Interviewer: How does a nanobody grip a surface that mixes exposed aromatic rings with charges of both signs? This one belongs to a DUF1801 domain-containing protein from Xanthomonadaceae.

The target is: MKTPRQSAATTNSTAAETQPNLFAALRSLMIPYRSRLDVVHDEDDHFYANCRHLDAKGKAQFFGAVKVSGRKHVVHFMPVYDFPELLSDISPALKKRMQGKSCFNFDALDPALLQELQHLVEQGVARYENAGKL

The starting nanobody is: QVQLVESGGGLVRPGGSLRLSCAASGSTISIYSMGWYRQAPGKQRELVARITSAGRTNYADSVKGRFTISRDNAKNAVYLQMNSLKPEDTAVYYCNAEGPPYEGLEYWGQGTQVTVSS

Structure prediction before any mutation:
């Protein structure tokens, strides 16, 4: 049986366009609030936003970020740093994804954890609004 | 890596003006908070002006109304327009770049001398 080798074509795989994208899913947690934020960076692997208010030193109040780092997707969400009581009711599974006081690491799409994180983001935004930071 | 190079310093009489420039290279500064600091002999380095990535500004009280910070991300540069200069403004002026808080990166230039004297 003779099968000639086919030349590799320079084509983008369309499989990535039809699969759930973990970065996009994590970014979507913050997008509902973008009209009230200073979106500093918004690329395929990095979303970074500050609140519009400046702190007492004239620095922008950090809100959150989503960044791809190798296989990890890292979510930074500053409200849980400022208001750690927001973490009191999170599941053990979501707690295991935390690193430090405000960072959540993901390496796979987990709809239950994403929904839980969505609720946490909603609570954090409400607290920042109440504190006058958002 | 970001390298910062200041220019535009010099000797100027009281009441005069100078415009400092900070040219950045190595990476775009579009996501960085930028600032000008100054240090007079025997004194601690102090903030003069800061501008966020979104263009929001903050000034030391001693320079409000006289100094203006601006940025041009397309030219990868930051500027400090200094008007109505006083002898008290004499110092070495430093450009500063501060990256996203979760990266903890900060860069400084070598400084440019501003001398306000009769």
């Amino acid at each position: 049986m003779k099968t000639p080798r086919q030349s590799a074509a320079t084509t983008n795989s369309t499989a990535a366009e039809t699969q759930p994208n973990l970065f996009a899913a994590l970014r979507s947690l913050m997008i509902p609030y973008r009209s009230r934020l200073d979106v500093v960076h918004d690329e395929d692997d990095h979303f970074y936003a500050n609140c519009r208010h400046l702190d007492a030193k004239g620095k922008a109040q950090f809100f959150g970020a989503v960044k791809v780092s190798g296989r990890k997707h890292v979510v930074h969400f500053m409200p849980v740093y400022d208001f750690p009581e927001l973490l009191s009711d999170i599941s053990p599974a979501l707690k295991k994804r935390m690193q430090g006081k405000s960072c959540f690491n993901f390496d796979a799409l987990d709809p239950a954890l994403l929904q839980e994180l969505q609720h946490l983001v909603e609570q954090g935004v409400a607290r920042y609004e109440n504190a006058g930071k958002l | 890596q970001v390298q910062l190079v200041e220019s535009g310093g010099g000797l100027v009489r009281p009441g005069g003006s100078l415009r400092l420039s900070c040219a950045a290279s190595g990476s775009t500064i579009s996501i960085y908070s930028m600032g000008w600091y100054r240090q007079a002999p025997g004194k601690q380095r102090e903030l003069v002006a800061r501008i966020t990535s979104a263009g929001r500004t903050n000034y030391a009280d001693s320079v409000k109304g006289r100094f203006t910070i601006s940025r041009d991300n397309a030219k990868n540069a930051v500027y400090l327009q200094m008007n109505s200069l006083k002898p008290e403004d004499t110092a070495v002026y430093y450009c500063n770049a501060e990256g996203p808080p979760y990266e903890g990166l900060e860069y400084w230039g070598q400084g440019t001398q501003v001398t306000v004297s009769s």

Designer: It has to cover the rings while giving the charges suitable partners. All structures and outcomes here come from computation, with no experimental check. Numbering runs sequentially along each chain, without an antibody scheme.

Interviewer: Every edit is in the binder. What does N to A at position 58 do?

Designer: This CDR2 asparagine rests against target G58. The variant is predicted to bind better and becomes the working design. Alanine keeps the contact, perhaps sparing the cost of stripping water from an amide.

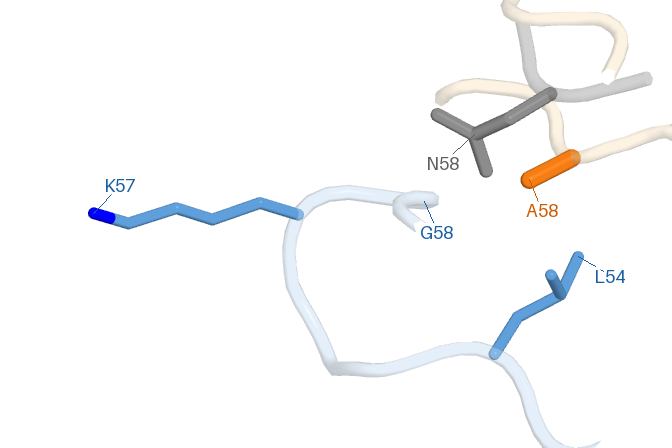
N to A at position 58 near target L54, K57 and G58, with the old side chain gray, the new orange and the target blue. Each close-up shows one of several predicted models, with close polar atoms joined by dashes; only those that persist from model to model count as bonds in the text.

Interviewer: And S to R at position 30, with P to L at 100?

Designer: S30 in CDR1 has no steady contact, while P100 in CDR3 lies on target Y48. We expect a stronger binder, so both edits stay. Leucine reaches target H41 as well as Y48, and arginine grazes target V40 and E43. Binder Y102 gains target K67 as binder E103 loses its salt bridge there. Either edit could be responsible.

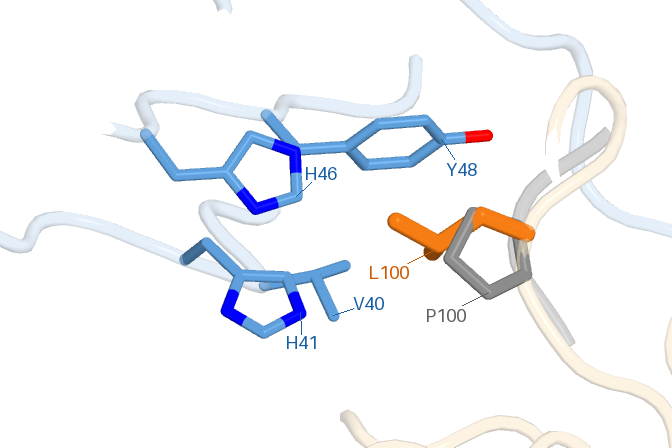
P to L at position 100, with target V40, H41, H46 and Y48.

Interviewer: What about L to Y at position 100?

Designer: Leucine sits against target H41 and Y48. With tyrosine, the variant is predicted to bind far worse, and no reliable pose emerges. The long, rigid ring probably fits poorly where proline and leucine are accommodated.

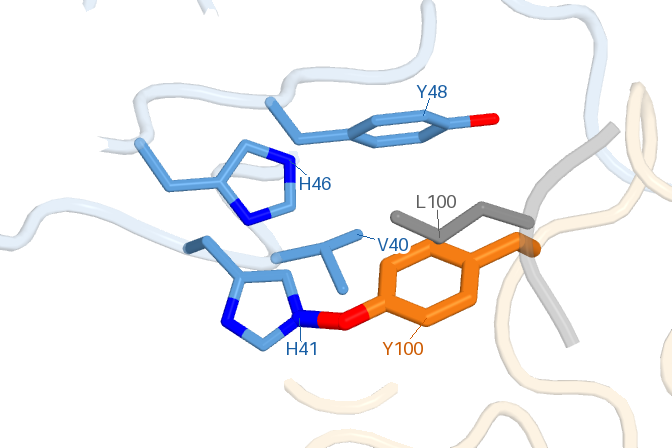
L to Y at position 100, with target V40, H41, H46 and Y48.

Interviewer: Take R to Q at position 50 and T to D at 52.

Designer: In CDR2, R50 lies along target G58 and K59, and T52 brushes target L54 and A60. A much weaker binder is expected, with its placement uncertain. Putting a carboxylate beside nonpolar residues may be costly, as may shortening the arginine.

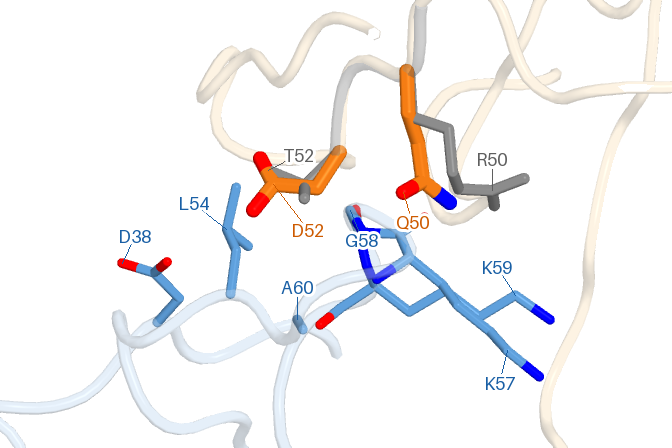
R to Q at 50 and T to D at 52, laid onto the earlier pose near target L54, G58, K59 and A60.

Interviewer: How about P to Y at position 101 and Y to W at 102?

Designer: P101 contacts target Y48 and F62. Y102 hydrogen-bonds to target H46 and nestles among Y48, F62, A65, K67 and H76. This pair is predicted to bind far worse. Y101 touches target F62 and M78, and its backbone bonds to Y48. W102 keeps the neighbors but loses the hydrogen bond. That loss, or losing proline's rigidity, may outweigh the added surface.

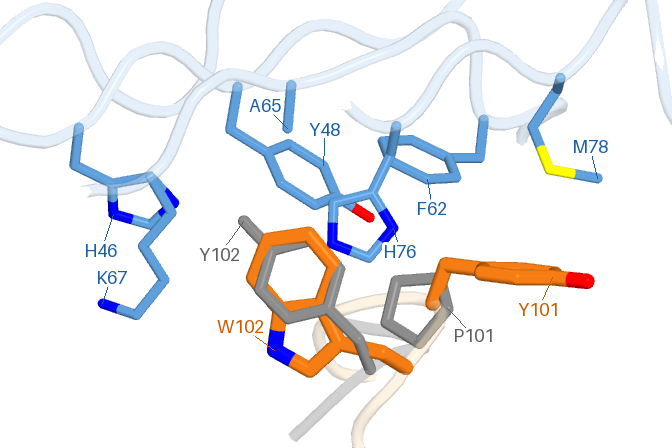
P to Y at 101 and Y to W at 102, with target H46, Y48, F62 and M78.

Interviewer: What of I to T at position 31 and S to P at 53?

Designer: I31 in CDR1 covers target V40 and H41, and S53 in CDR2 only skims V40. The variant is predicted to bind better and becomes the working design. Threonine retains both contacts, while proline settles against V40 and may stiffen its loop, though their effects cannot be separated. Binder R30 forms a salt bridge with target E43 in this design.

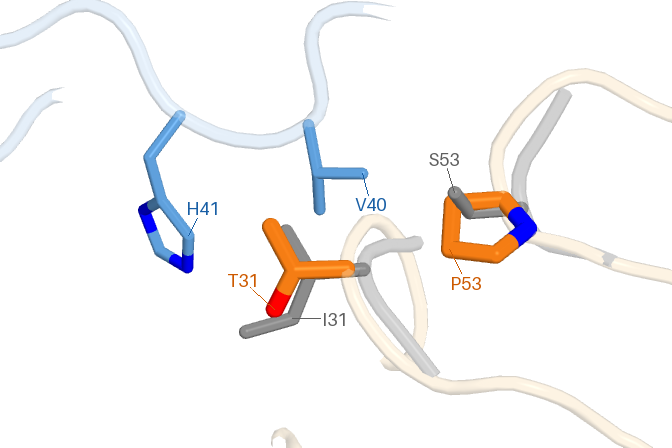
I to T at 31 and S to P at 53, with target V40 and H41.

Interviewer: Suppose we make R to G at position 50 and R to N at 56.

Designer: R50 leans on target G58 and K59. R56, in CDR2, forms a salt bridge with target D38, bonds to the backbone of target R52 despite their like charges, and contacts target L54. The result is expected to be a weaker binder. Glycine hardly reaches G58, and asparagine offers D38 only a neutral hydrogen bond. The R30 salt bridge also goes, so lost charge pairing may contribute.

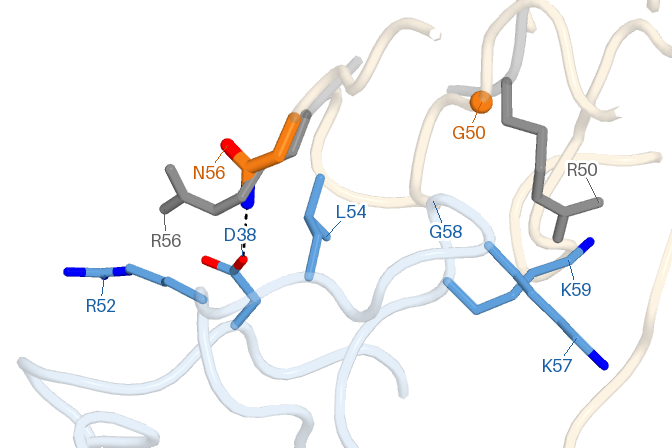
R to G at 50 and R to N at 56, with target D38, R52, G58 and K59.

Interviewer: And T to F at position 52, with A to W at 58?

Designer: Both lightly touch target L54, with T52 also near target A60 and A58 near target G58. The variant is predicted to bind much worse and has no dependable pose. The rings may crowd that target loop.

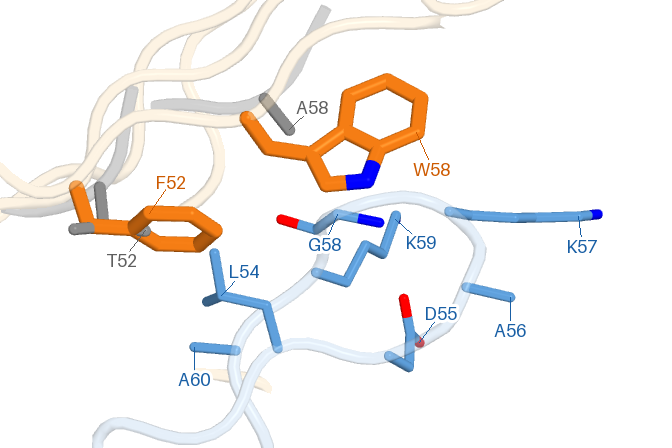
T to F at 52 and A to W at 58, with target L54, G58 and A60.

Interviewer: What happens with A to S at position 58 and L to Y at 100?

Designer: A58 grazes target L54 and G58, while L100 meets target H41 and Y48. We expect a far weaker binder, with no settled placement. Tyrosine at 100 has a similar effect alone, so this says little about serine.

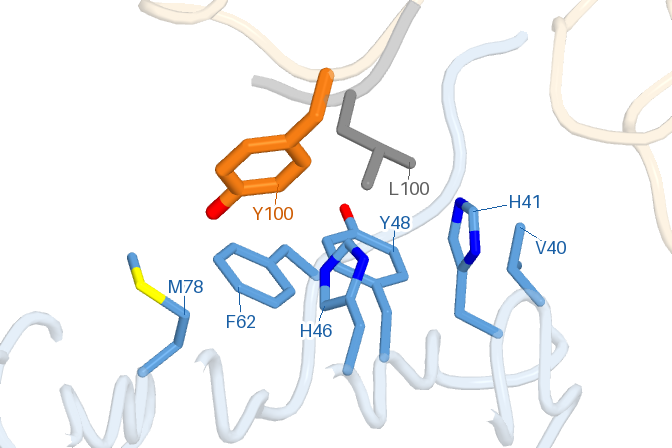
L to Y at position 100, laid onto the earlier pose near target H41, Y48 and F62.

Interviewer: What does R to Q at position 56 do alone?

Designer: The arginine engages target D38, R52 and L54. With glutamine, the design is predicted to bind worse. The backbone bond to R52 and the L54 contact survive, but the D38 salt bridge disappears, suggesting that the charge matters. Binder P101 also loses target F62.

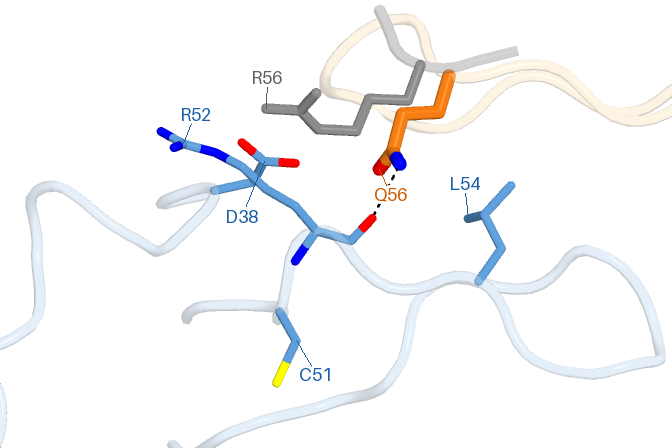
R to Q at position 56, with target D38, R52 and L54.

Interviewer: Consider T to I at position 31 and Y to D at 102.

Designer: T31 rests on target V40 and H41, and Y102 occupies the aromatic patch around target Y48. A far weaker binder is expected, and its pose is unresolved. Earlier designs accommodate I31, so suspicion falls on aspartate, which brings charge and cannot cover the rings.

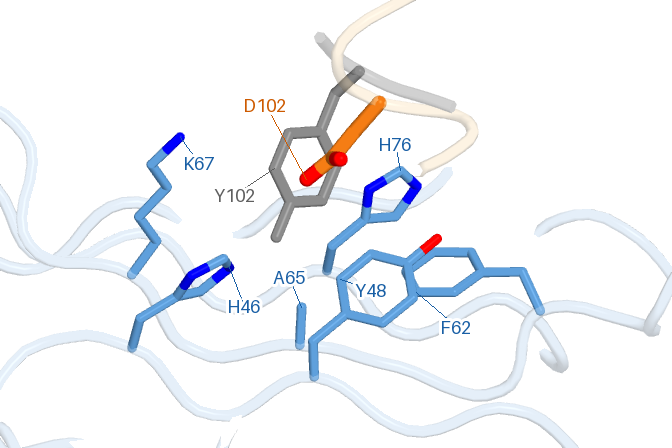
Y to D at position 102, with target H46, Y48, F62 and K67.

Interviewer: How about R to N at position 56 and P to W at 101?

Designer: R56 pairs with target D38, and P101 lies against target Y48 and F62. Together the edits are predicted to bind far worse. Asparagine keeps only a hydrogen bond to D38. Tryptophan reaches target M78, but binder T31 loses target H41 and binder Y102 loses packing against target H46, hinting at a shifted fit.

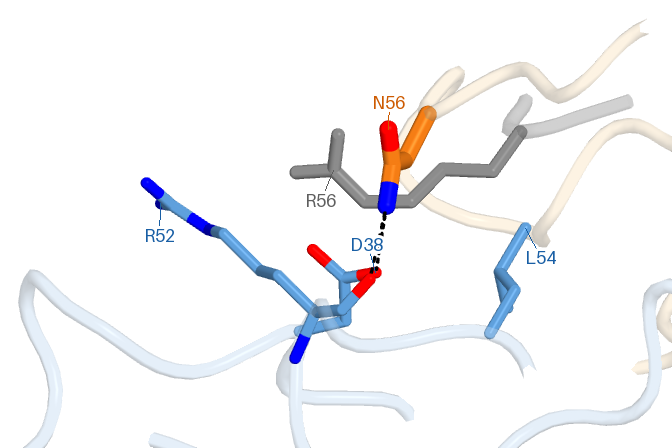
R to N at position 56, with target D38, R52 and L54.

Interviewer: And R to K at position 56, with P to I at 101?

Designer: The arginine spans target D38, R52 and L54, and the proline meets target Y48 and F62. This variant is expected to be a much weaker binder. Lysine preserves the salt bridge but loses L54 and the backbone bond to R52. Isoleucine touches F62 and bonds to Y48 through its backbone. Arginine's broader bonding or proline's constraint could be what is missing.

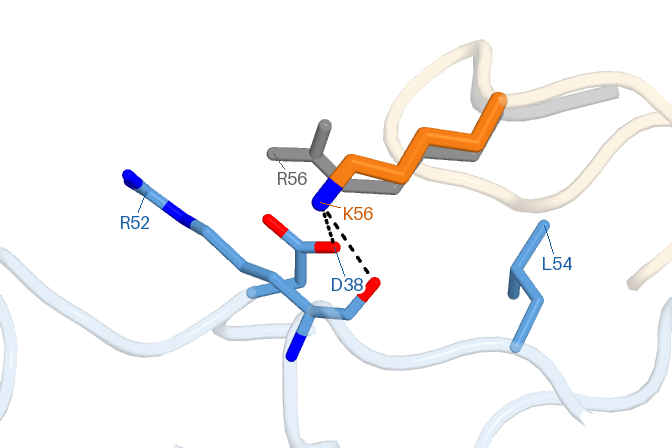
R to K at position 56, with target D38, R52 and L54.

Interviewer: What about A to Y at position 58 and P to Y at 101?

Designer: A58 skims target L54 and G58, and P101 contacts target Y48 and F62. The variant is predicted to bind far worse. Y58 bonds to the backbone of target R52 and Y101 reaches target M78, yet the R30 salt bridge and Y102's packing on target H46 vanish. The added bulk may displace existing contacts.

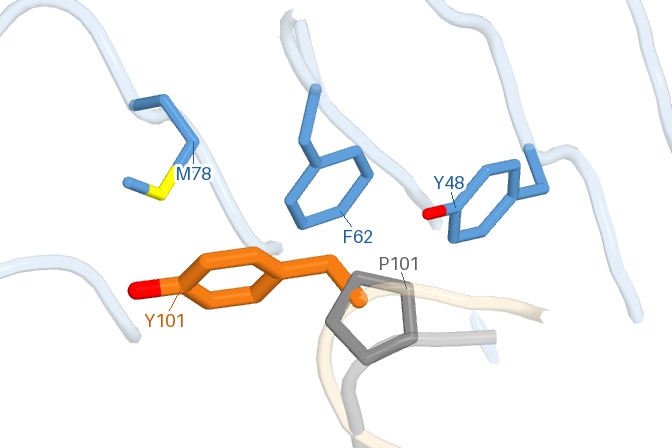
P to Y at position 101, with target Y48, F62 and M78.

Interviewer: Take L to H at position 100 and Y to G at 102.

Designer: Between them, L100 and Y102 cover target H41, H46, Y48 and their neighbors. We expect a far weaker binder, with no trustworthy pose. Glycine probably leaves the aromatic patch bare, and histidine's share is unclear.

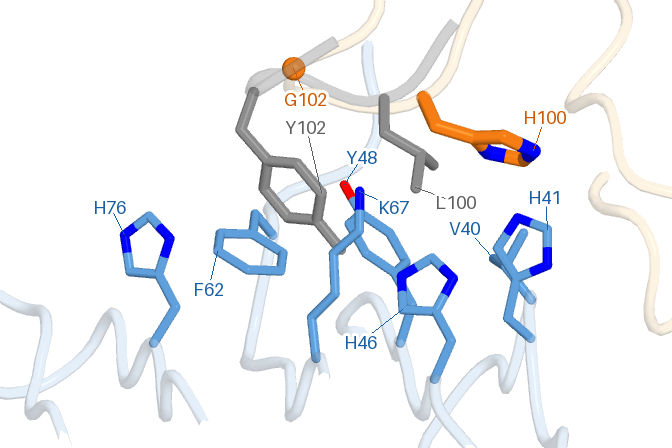
L to H at 100 and Y to G at 102, with target H41, H46, Y48 and F62.

Interviewer: What of R to A at position 56 and T to N at 57?

Designer: R56 holds target D38, R52 and L54, whereas T57 just brushes L54. This one is predicted to bind much worse. Both replacements merely graze L54, so losing the arginine's interactions is the likelier cause.

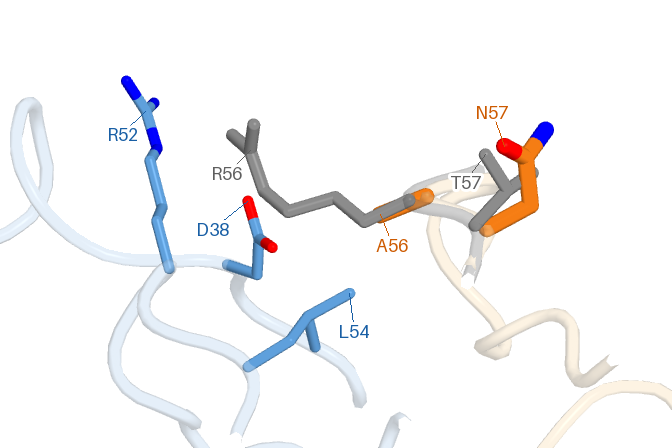
R to A at 56 and T to N at 57, with target D38, R52 and L54.

Interviewer: And R to K at position 56, with Y to P at 102?

Designer: R56 bridges to target D38, and Y102 bonds to target H46 amid the rings. A much weaker binder is expected, without a credible pose. Proline lacks tyrosine's ring and hydroxyl and may bend CDR3, although lysine could contribute too.

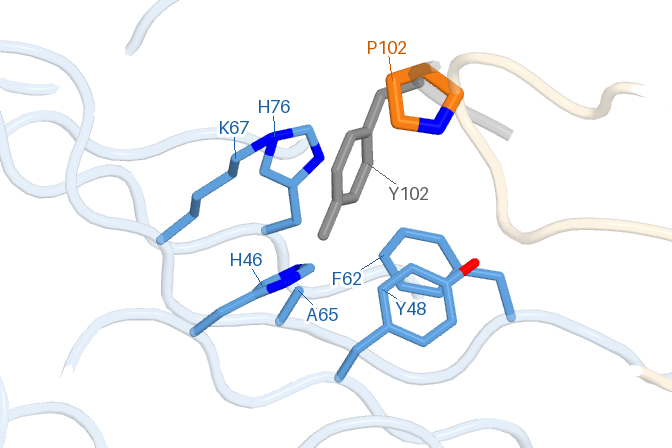
Y to P at position 102, with target H46, Y48, F62 and H76.

Interviewer: Which design comes out best overall?

Designer: The working design, carrying R30, T31, P53, A58 and L100. It is predicted to bind far better than the start, with a confidently modelled interface.

Its sequence is: QVQLVESGGGLVRPGGSLRLSCAASGSTIRTYSMGWYRQAPGKQRELVARITPAGRTAYADSVKGRFTISRDNAKNAVYLQMNSLKPEDTAVYYCNAEGLPYEGLEYWGQGTQVTVSS

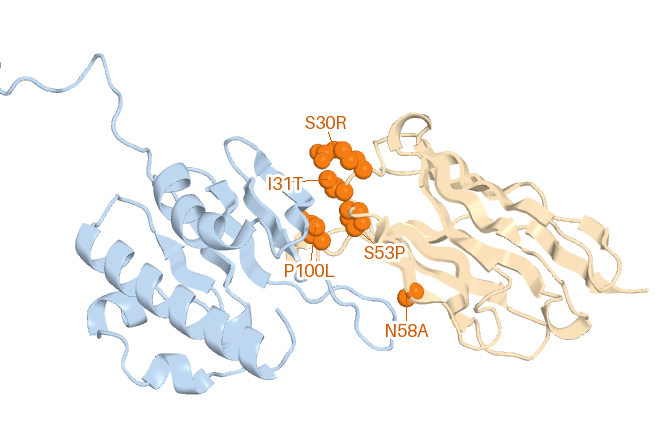
The final complex, target pale blue and binder pale orange, with side chains that differ from the start as orange spheres.

Interviewer: So what does this target want?

Designer: The predictions favor leucine at 100, proline at 101 and tyrosine at 102 over the patch around target Y48, with the tyrosine bonding to target H46. They favor arginine at 56 for target D38, and compact residues at 31 and 53 against target V40. Salt bridges from binder R30 to target E43 and binder E98 to target K59 complete the interface, along with binder R50 against target G58 and K59. They disfavor tyrosine at 100 and glutamine at 56. On evidence from paired edits only, they also argue against large rings at 52, 58 or 101, and against replacing P101 or Y102.